# Nanobody mutations at the interface with a Spirosoma DUF596 protein

## The starting design

The starting design was a 116-residue nanobody (VHH) modelled against a DUF596 domain-containing protein from Spirosoma. The target sequence may represent one domain of that protein.

Target sequence: MTLSIDTYTSIIDHLKSQFFATGELWAVTAYANDYGIIGDYTSYKNRIDLFSSVLEEILRMKEARVGSKGEFLSGSPEEQDTQFKNAFPTTLEEMNEKAAYWWYLDECPGGLVWYTDIDDNEFETSPTGDGRFYLWT

Starting nanobody: QVQLQESGGGLVQAGGSLRLSCAASGNIGINGPIGWYRQAPGKEREFVAGIAGSYTSYADSVKGRFTISRDNAKNTVYLQMNSLKPEDTAVYYCAAFNQAGGEEYWGQGTQVTVSS

Folding the sequences together gives this model.
């Protein structure tokens, strides 16, 4: 699925505003119609497809990377979003039950690592080499 | 590193209420998954309530009685506990998870005791 650049930007700006993790992206997929996205977002498949589309765009735009256990995931944006697609619980009912904690289970491929100007002393940051930082969520 | 400090525990009669607080140092720790767990004597630690983004989840034993919430301005997560029962007696722990880093941060716990 492909959204307008304005729609991607609106979602991504929301996620960046407080350096939200993938749990908030999942929440956004429930309210896709509020972003002007057309479709049935009570559908688990449609929510996963939207999640994957936005995640891929975050990676493509170099707004963030995916990290797992302190290491960056390798692969194209498409390869990485496929790992998430394959990892989601089989049913929406199961995902709804787990939605607050599934993200730190071993079956989750990883989490977002944002590019930022913030140097957080409470967190060991990874320099990007251009004067900015990776912020691990 | 994220440091978590629980408060608000105590002794309360059955049917009563308590509000637990989990204050985090460092802003990064509460933007990802965070939750409440409890451990009664002789039992394993069990999930109570969690929040990730705008989503909340609850253990079946507390649904309708407990409410988790987050105040991002204060870097604090709350657990409002109503209609307390003796079986809610436990040490309650706050935990935050760095999803990308694969790290867990736990508070020291706060005792909740519900008398009959």
């Amino acid at each position: 699925m492909t959204l307008s650049i304005d729609t991607y930007t609106s979602i991504i700006d929301h996620l960046k505003s407080q350096f939200f993790a993938t749990g908030e992206l999942w929440a956004v997929t429930a309210y896709a119609n509020d972003y002007g996205i057309i479709g049935d977002y009570t559908s688990y498949k449609n929510r996963i497809d939207l999640f994957s589309s936005v995640l891929e765009e975050i990676l493509r735009m170099k707004e963030a990377r995916v990290g797992s256990k302190g290491e960056f995931l390798s692969g194209s944006p498409e390869e990485q979003d496929t790992q998430f697609k394959n990892a989601f619980p089989t049913t929406l009912e199961e995902m709804n039950e787990k939605a607050a904690y599934w993200w730190y289970l071993d079956e989750c491929p990883g989490g977002l690592v944002w590019y930022t100007d913030i140097d957080d002393n409470e967190f060991e940051t990874s320099p990007t080499g251009d004067g900015r930082f990776y912020l691990w969520t | 590193q994220v440091q978590l400090q629980e408060s608000g525990g105590g002794l309360v009669q059955a049917g009563g209420s308590l509000r637990l607080s989990c204050a985090a140092s460092g802003n990064i720790g509460i933007n990802g998954p965070i939750g409440w767990y409890r451990q009664a004597p002789g039992k394993e630690r069990e999930f109570v309530a969690g929040i990730a983004g705008s989503y909340t989840s609850y253990a079946d034993s507390v649904k309708g009685r407990f409410t988790i919430s987050r105040d991002n301005a204060k870097n604090t997560v709350y657990l409002q506990m109503n209609s307390l029962k003796p079986e809610d007696t436990a040490v309650y722990y706050c935990a935050a998870f760095n999803q990308a880093g694969g790290e867990e941060y736990w508070g020291q716990g706060t005792q909740v005791t519900v008398s009959s």

All structures and effects described here were computed by structure prediction, and none was measured. Residues are numbered sequentially along each chain, without an antibody numbering scheme.

The nanobody engaged the target through all three CDR loops and part of its framework. CDR3 reached toward the target's C-terminus, where binder Q99, A100 and G101 made backbone hydrogen bonds with target S68 to G70 and T137. CDR2 lay against a helical surface, with binder S54 bonded to target E24, binder Y55 resting on target W26, A27 and A99, and binder S57 bonded to the backbone of target E97 and A100. CDR1 touched target Q18, Y104 and F123, while framework residues Y37 and F47 met target Y104 and Y101, respectively.

Each step mutated the best design so far, called the parent sequence, and was compared with it.

## Contacts across the three loops

Step 1 introduced G101R, which gave a predicted gain. The CDR3 glycine had offered only a backbone hydrogen bond to target G70. Arginine kept that bond and also lay against target W136. Its long side chain probably covered aromatic surface that glycine had left bare. G101R was carried forward.

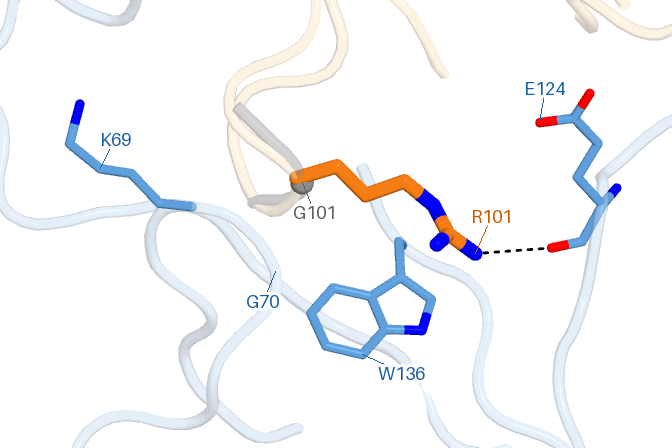
G101R beside target K69, G70, E124 and W136, with the old side chain in gray, the new one in orange and target residues in blue. In every panel, a dashed line is a polar contact in that particular model; the description keeps to bonds found in a majority of the models.

Step 2 tested P33L, and computed binding stayed about level. In CDR1, proline had touched target Y104, whereas leucine also reached target A100 and Y101. Binder Q99 picked up contacts with target W103 and Y104 as well. Leucine appeared compatible with this aromatic patch, but the extra contacts brought no clear benefit, and the parent sequence was retained.

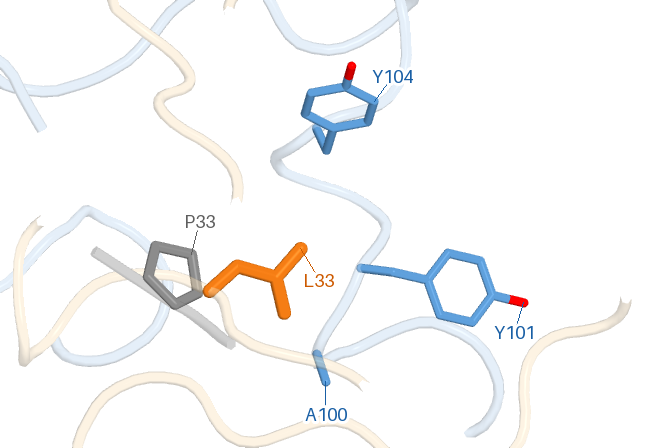
P33L with target A100, Y101 and Y104.

In step 3, Y55K was predicted to diminish binding. The CDR2 tyrosine had rested on target A27 and A99. Lysine gave up those contacts and brought a positive charge close to target R47. Lost nonpolar packing and charge repulsion could both have contributed, and the mutation was dropped.

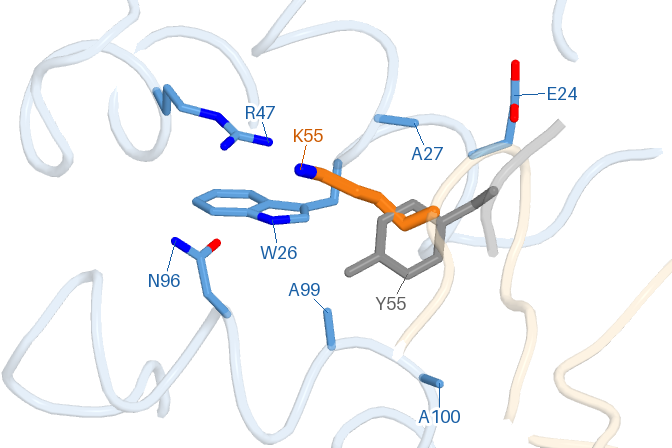
Y55K among target E24, W26, A27, R47, A99 and A100.

## CDR1 and the edge of the site

G32P, in step 4, ranked about the same as the parent sequence. Neither glycine nor proline made a lasting contact with the target. Nearby, binder I30 gained contact with target F19 and F123, while in CDR3 binder N98 lost its packing against target W136. The loop seemed to accommodate the more rigid residue without net benefit, so G32 stayed.

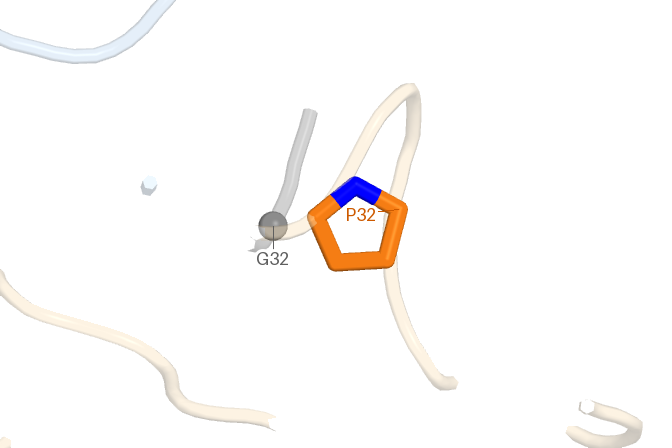
G32P, with no target residue close enough to be drawn.

Step 5 made I30T, with essentially no predicted effect. Isoleucine had only grazed target Q18, and threonine only grazed target F20. So peripheral a contact probably depended little on whether the side chain was polar. The parent sequence was unchanged.

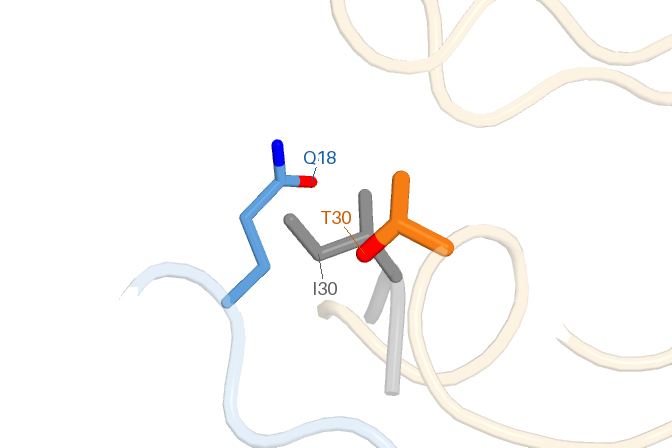
I30T near target Q18.

With N27I in step 6, computed binding again held steady. Asparagine had touched target E122, and isoleucine instead met target F123. The hydrophobic pairing was chemically reasonable but apparently only traded one edge contact for another, and it was not adopted.

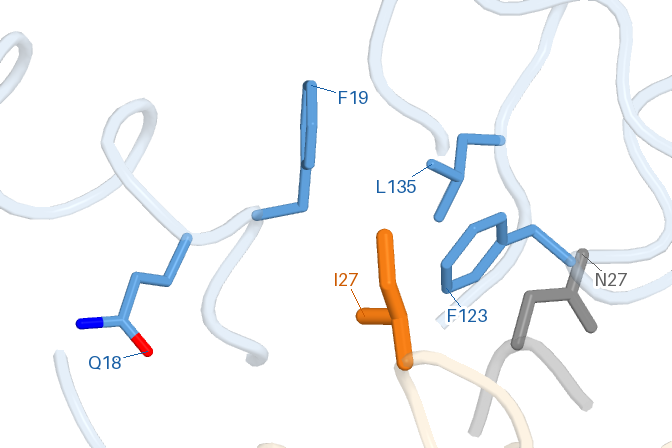
N27I near target Q18, F19, F123 and L135, with the old binder superposed on the new pose.

Step 7 tried N27Y, which was also predicted to be roughly neutral. Where asparagine had simply touched target E122, tyrosine made a backbone hydrogen bond with it, bonded to target Q18, and lay against target Q18, F19 and F123. These richer contacts do not explain the flat result. N27 remained in the parent sequence.

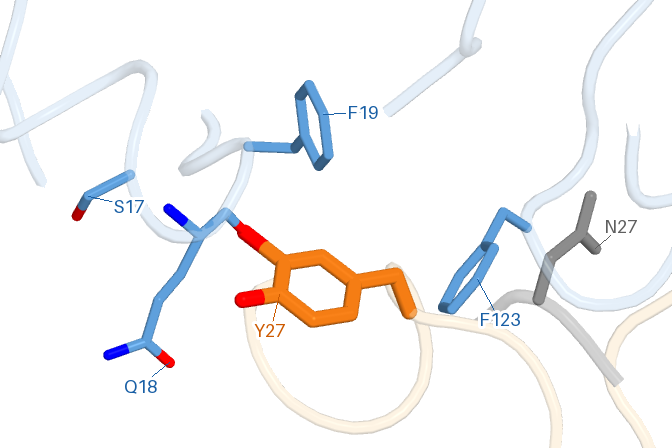
N27Y near target S17, Q18, F19 and F123, with the old binder superposed on the new pose.

## CDR3 and the neighboring loops

Step 8 combined P33L+N98R and was predicted to improve binding. Leucine again extended the contact at binder position 33 from target Y104 to target A100 and Y101. In CDR3, asparagine had bonded to the backbone of target W136 and touched W136 and T137, whereas arginine only brushed target Y104, F123, E124 and T137. Binder N31 gained hydrogen bonds to target F19 and Y104, and binder S54 lost its bonds to target E24.

Because P33L alone had been neutral, the gain probably came from N98R or from the pair acting together. A positive charge near target E124 may have helped, although such light contacts do not establish this. Both mutations entered the parent sequence.

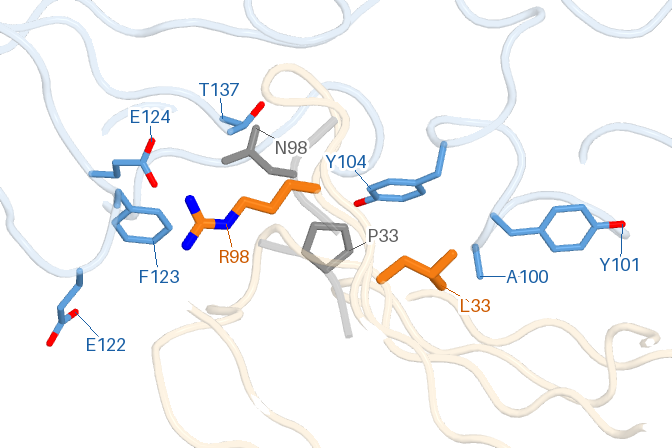
P33L+N98R with target A100, Y101, Y104, E122, F123, E124 and T137.

In step 9, A100I+R101Y produced a large predicted loss. Binder A100 had fitted against target G67, G111 and T137, with backbone bonds to target K69, G70 and T137. Binder R101 had lain on target W136 and, in this parent sequence, formed a salt bridge with target E124. The mutant could not be placed reliably, so its contacts were unknown. Isoleucine may have crowded a tight space, and tyrosine could not supply the salt bridge, but their effects were not separated. Neither was kept.

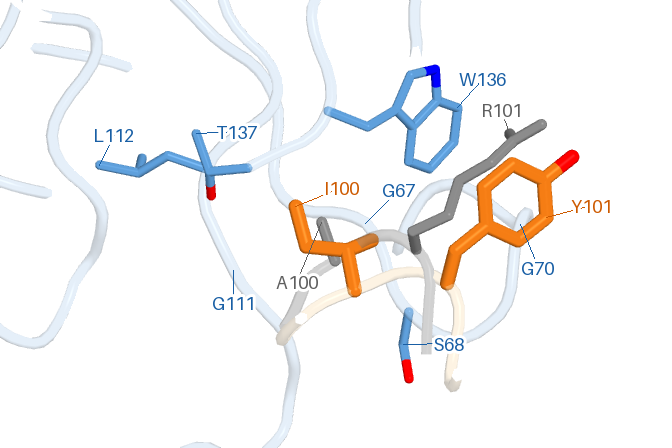
A100I+R101Y with target G67, S68, G70, G111, L112, W136 and T137.

Step 10 paired N31S+A100D, and computed binding went down sharply. At binder position 31, serine kept the backbone bond to target Y104 but exchanged contacts with target F19 and F20 for a bond to the backbone of target A21. At binder position 100, aspartate preserved alanine's backbone bonds and added hydrogen bonds to target G111, L112 and T137. Its neighbor, binder R101, lost backbone bonds to target G70 and T137. Burying a carboxylate may have cost more than the new bonds repaid, though N31S could share the blame. The pair was rejected.

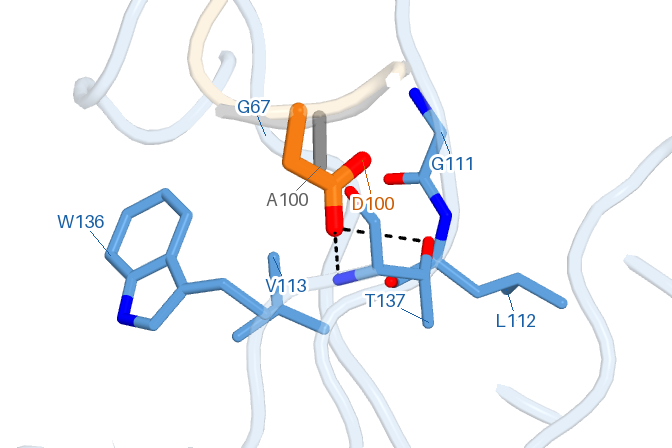
A100D, from the N31S+A100D pair, with target G67, G111, L112, V113, W136 and T137.

G50Y+R98D, in step 11, ranked far lower than the parent sequence. Binder G50 in CDR2 had made marginal contact with target A100, and binder R98 had sat loosely by target E124 and its neighbors. No dependable pose emerged for the mutant. Tyrosine may have been too bulky in place of glycine, and aspartate may have repelled target E124. Either could account for the result, and both were discarded.

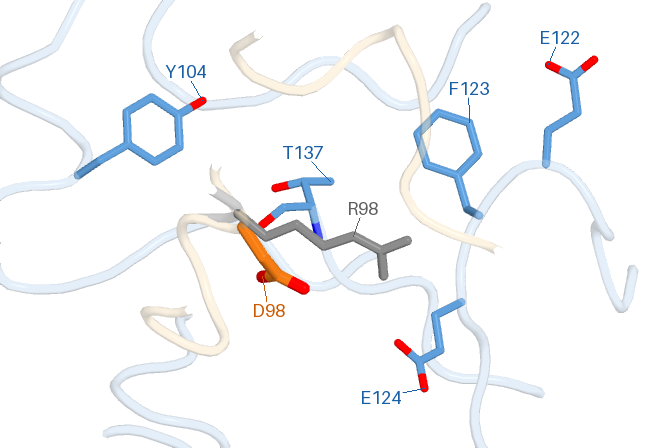
R98D, from the G50Y+R98D pair, with target Y104, E122, F123, E124 and T137.

Step 12 brought together Y55K+A100P, which was predicted to impair binding severely. Binder Y55 had covered target W26, A27, A99 and A100, and binder A100 had bonded through its backbone to target K69, G70 and T137. The mutant's position on the target was uncertain. Y55K had already caused a predicted loss alone, and proline, which lacks a backbone NH, may have added to it by disrupting the CDR3 bonds. The parent sequence stood.

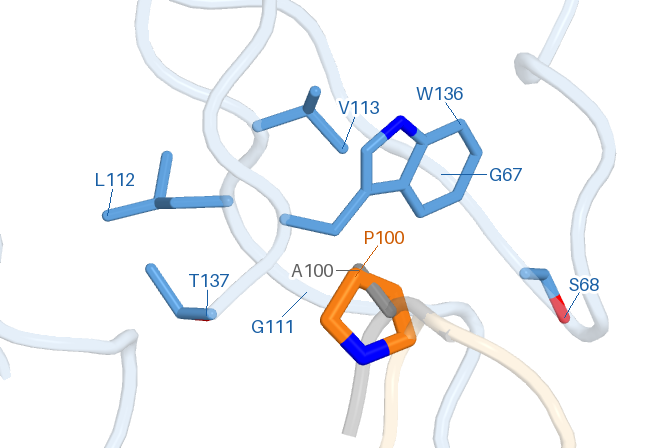
A100P, from the Y55K+A100P pair, with target G67, S68, G111, L112, V113, W136 and T137.

## The helical face and the acidic edge

In step 13, Y55L was predicted to boost binding substantially. Leucine gave up tyrosine's contact with target W26 and its hydrogen bond to the backbone of target A27. It kept the packing against target A27, A99 and A100 and added target G23. Binder S54 recovered its bonds to target E24, although binder N31 and R101 lost backbone bonds to target Y104 and G70, respectively. A compact nonpolar side chain probably suited this alanine-rich surface better than a large ring or a charged lysine, letting CDR2 settle. Y55L joined the parent sequence.

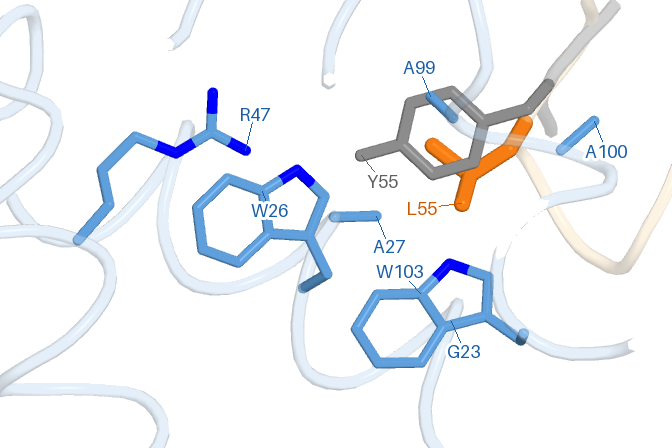
Y55L among target G23, W26, A27, R47, A99, A100 and W103.

Step 14 examined N27T+R98I and yielded a large predicted loss. Threonine touched target F123, as asparagine had in this parent sequence. Binder R98 had by now formed a salt bridge with target E124, which isoleucine replaced with simple packing against target E124, W136 and T137. Binder N31 and Q99 also lost bonds to the backbone of target F19 and T22, respectively. Given the earlier tolerance at position 27, the missing charge was the likelier cause, although R98I was not tested alone. Neither mutation was retained.

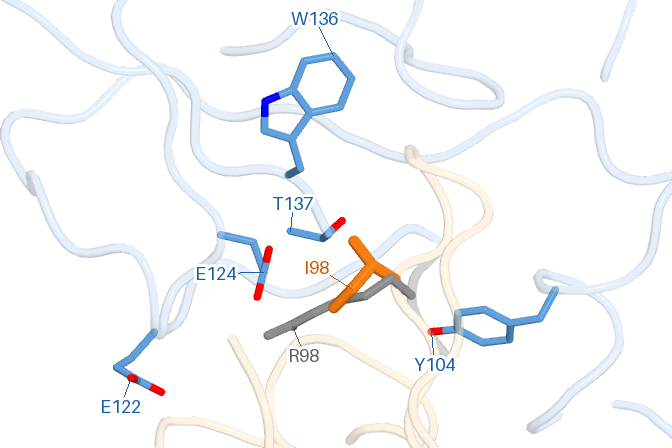
R98I, from the N27T+R98I pair, with target Y104, E122, E124, W136 and T137.

With L55D+S57Y in step 15, computed binding went down steeply. Aspartate held none of leucine's contacts with target G23, A27, A99 and A100. Binder S57 had bonded to the backbone of target E97, A99 and A100 and touched target Y101, whereas tyrosine merely rested on target A100. Binder A52 and S54 lost contacts too. CDR2 appeared to have lost both its nonpolar and its polar anchor, in unknown proportions, and the pair was set aside.

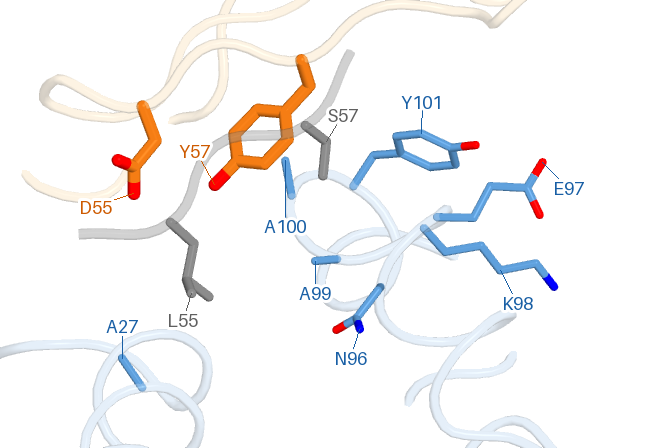
L55D+S57Y with target A27, N96, E97, K98, A99, A100 and Y101.

S57K, in step 16, ranked far lower than the parent sequence. Lysine retained a bond to the backbone of target E97 but lost serine's other contacts. Binder L33 also parted from target A100, and binder F47 from target Y101. The long side chain probably could not reproduce serine's close fit against the helix, so S57 stayed.

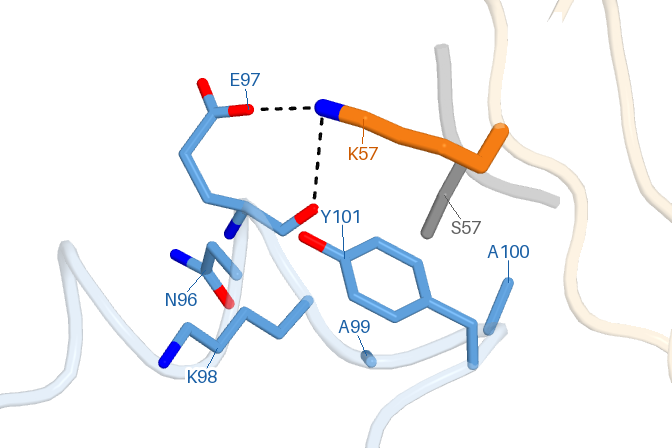
S57K beside target N96, E97, K98, A99, A100 and Y101.

Step 17 introduced S57A, which gave a predicted loss, milder than that of S57K. Alanine still touched target Y101 but made none of serine's hydrogen bonds, and binder L33 and A52 lost contact with target A100. Since alanine is essentially serine without its hydroxyl, small size alone appeared insufficient here. The mutation was not carried forward.

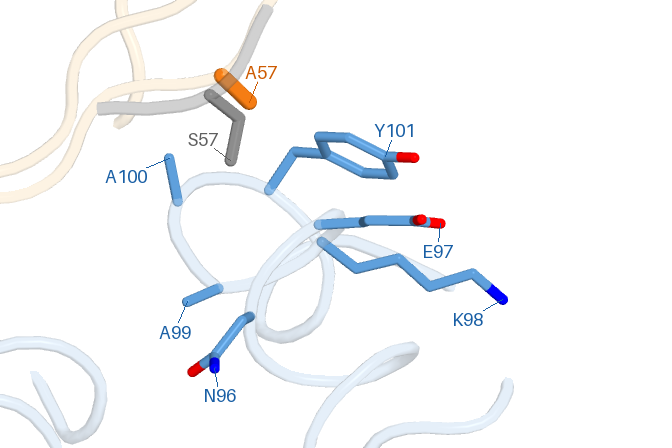
S57A beside target N96, E97, K98, A99, A100 and Y101.

## The resulting complex

The best design overall was that of step 13, carrying P33L+Y55L+N98R+G101R. It ranked far higher than the starting design, and its interface was predicted with confidence.

Final nanobody: QVQLQESGGGLVQAGGSLRLSCAASGNIGINGLIGWYRQAPGKEREFVAGIAGSLTSYADSVKGRFTISRDNAKNTVYLQMNSLKPEDTAVYYCAAFRQARGEEYWGQGTQVTVSS

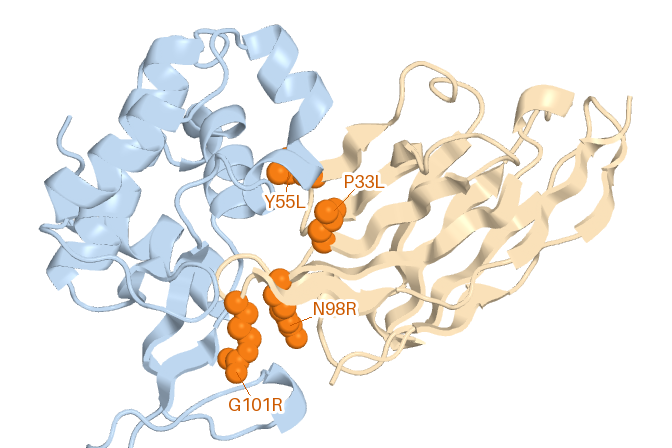
The whole final complex, with the target in pale blue, the binder in pale orange and the side chains that differ from the start as orange spheres.

## What the predictions favor against this target

On the helical face, the predictions favored a compact hydrophobic residue at binder position 55, with leucine covering target G23, A27, A99 and A100. They also favored serine at binder position 57, whose small hydroxyl-bearing side chain could bond to the target backbone. Designs with a charge at position 55, or with a longer or hydroxyl-free residue at position 57, all ranked lower.

In CDR3, the favored arrangement was arginine at binder positions 98 and 101, both paired with target E124 and the latter also lying on target W136. Between them, binder Q99 bonded to target T22 and G110, and binder A100 fitted against target G67 and G111 while bonding through its backbone to target K69, G70 and T137. The predictions argued against removing either arginine or placing a branched, acidic or proline residue at position 100, although that evidence came from paired mutations.

Binder L33, F47 and F97 covered target Y101 and Y104, though leucine at position 33 gave no predicted gain by itself. CDR1 positions 27, 30 and 32 tolerated the single mutations tried, and added contacts there did not improve predicted binding. Overall, the predictions favored a close CDR2 fit against the helices, intact CDR3 backbone bonds and positive charge beside target E124.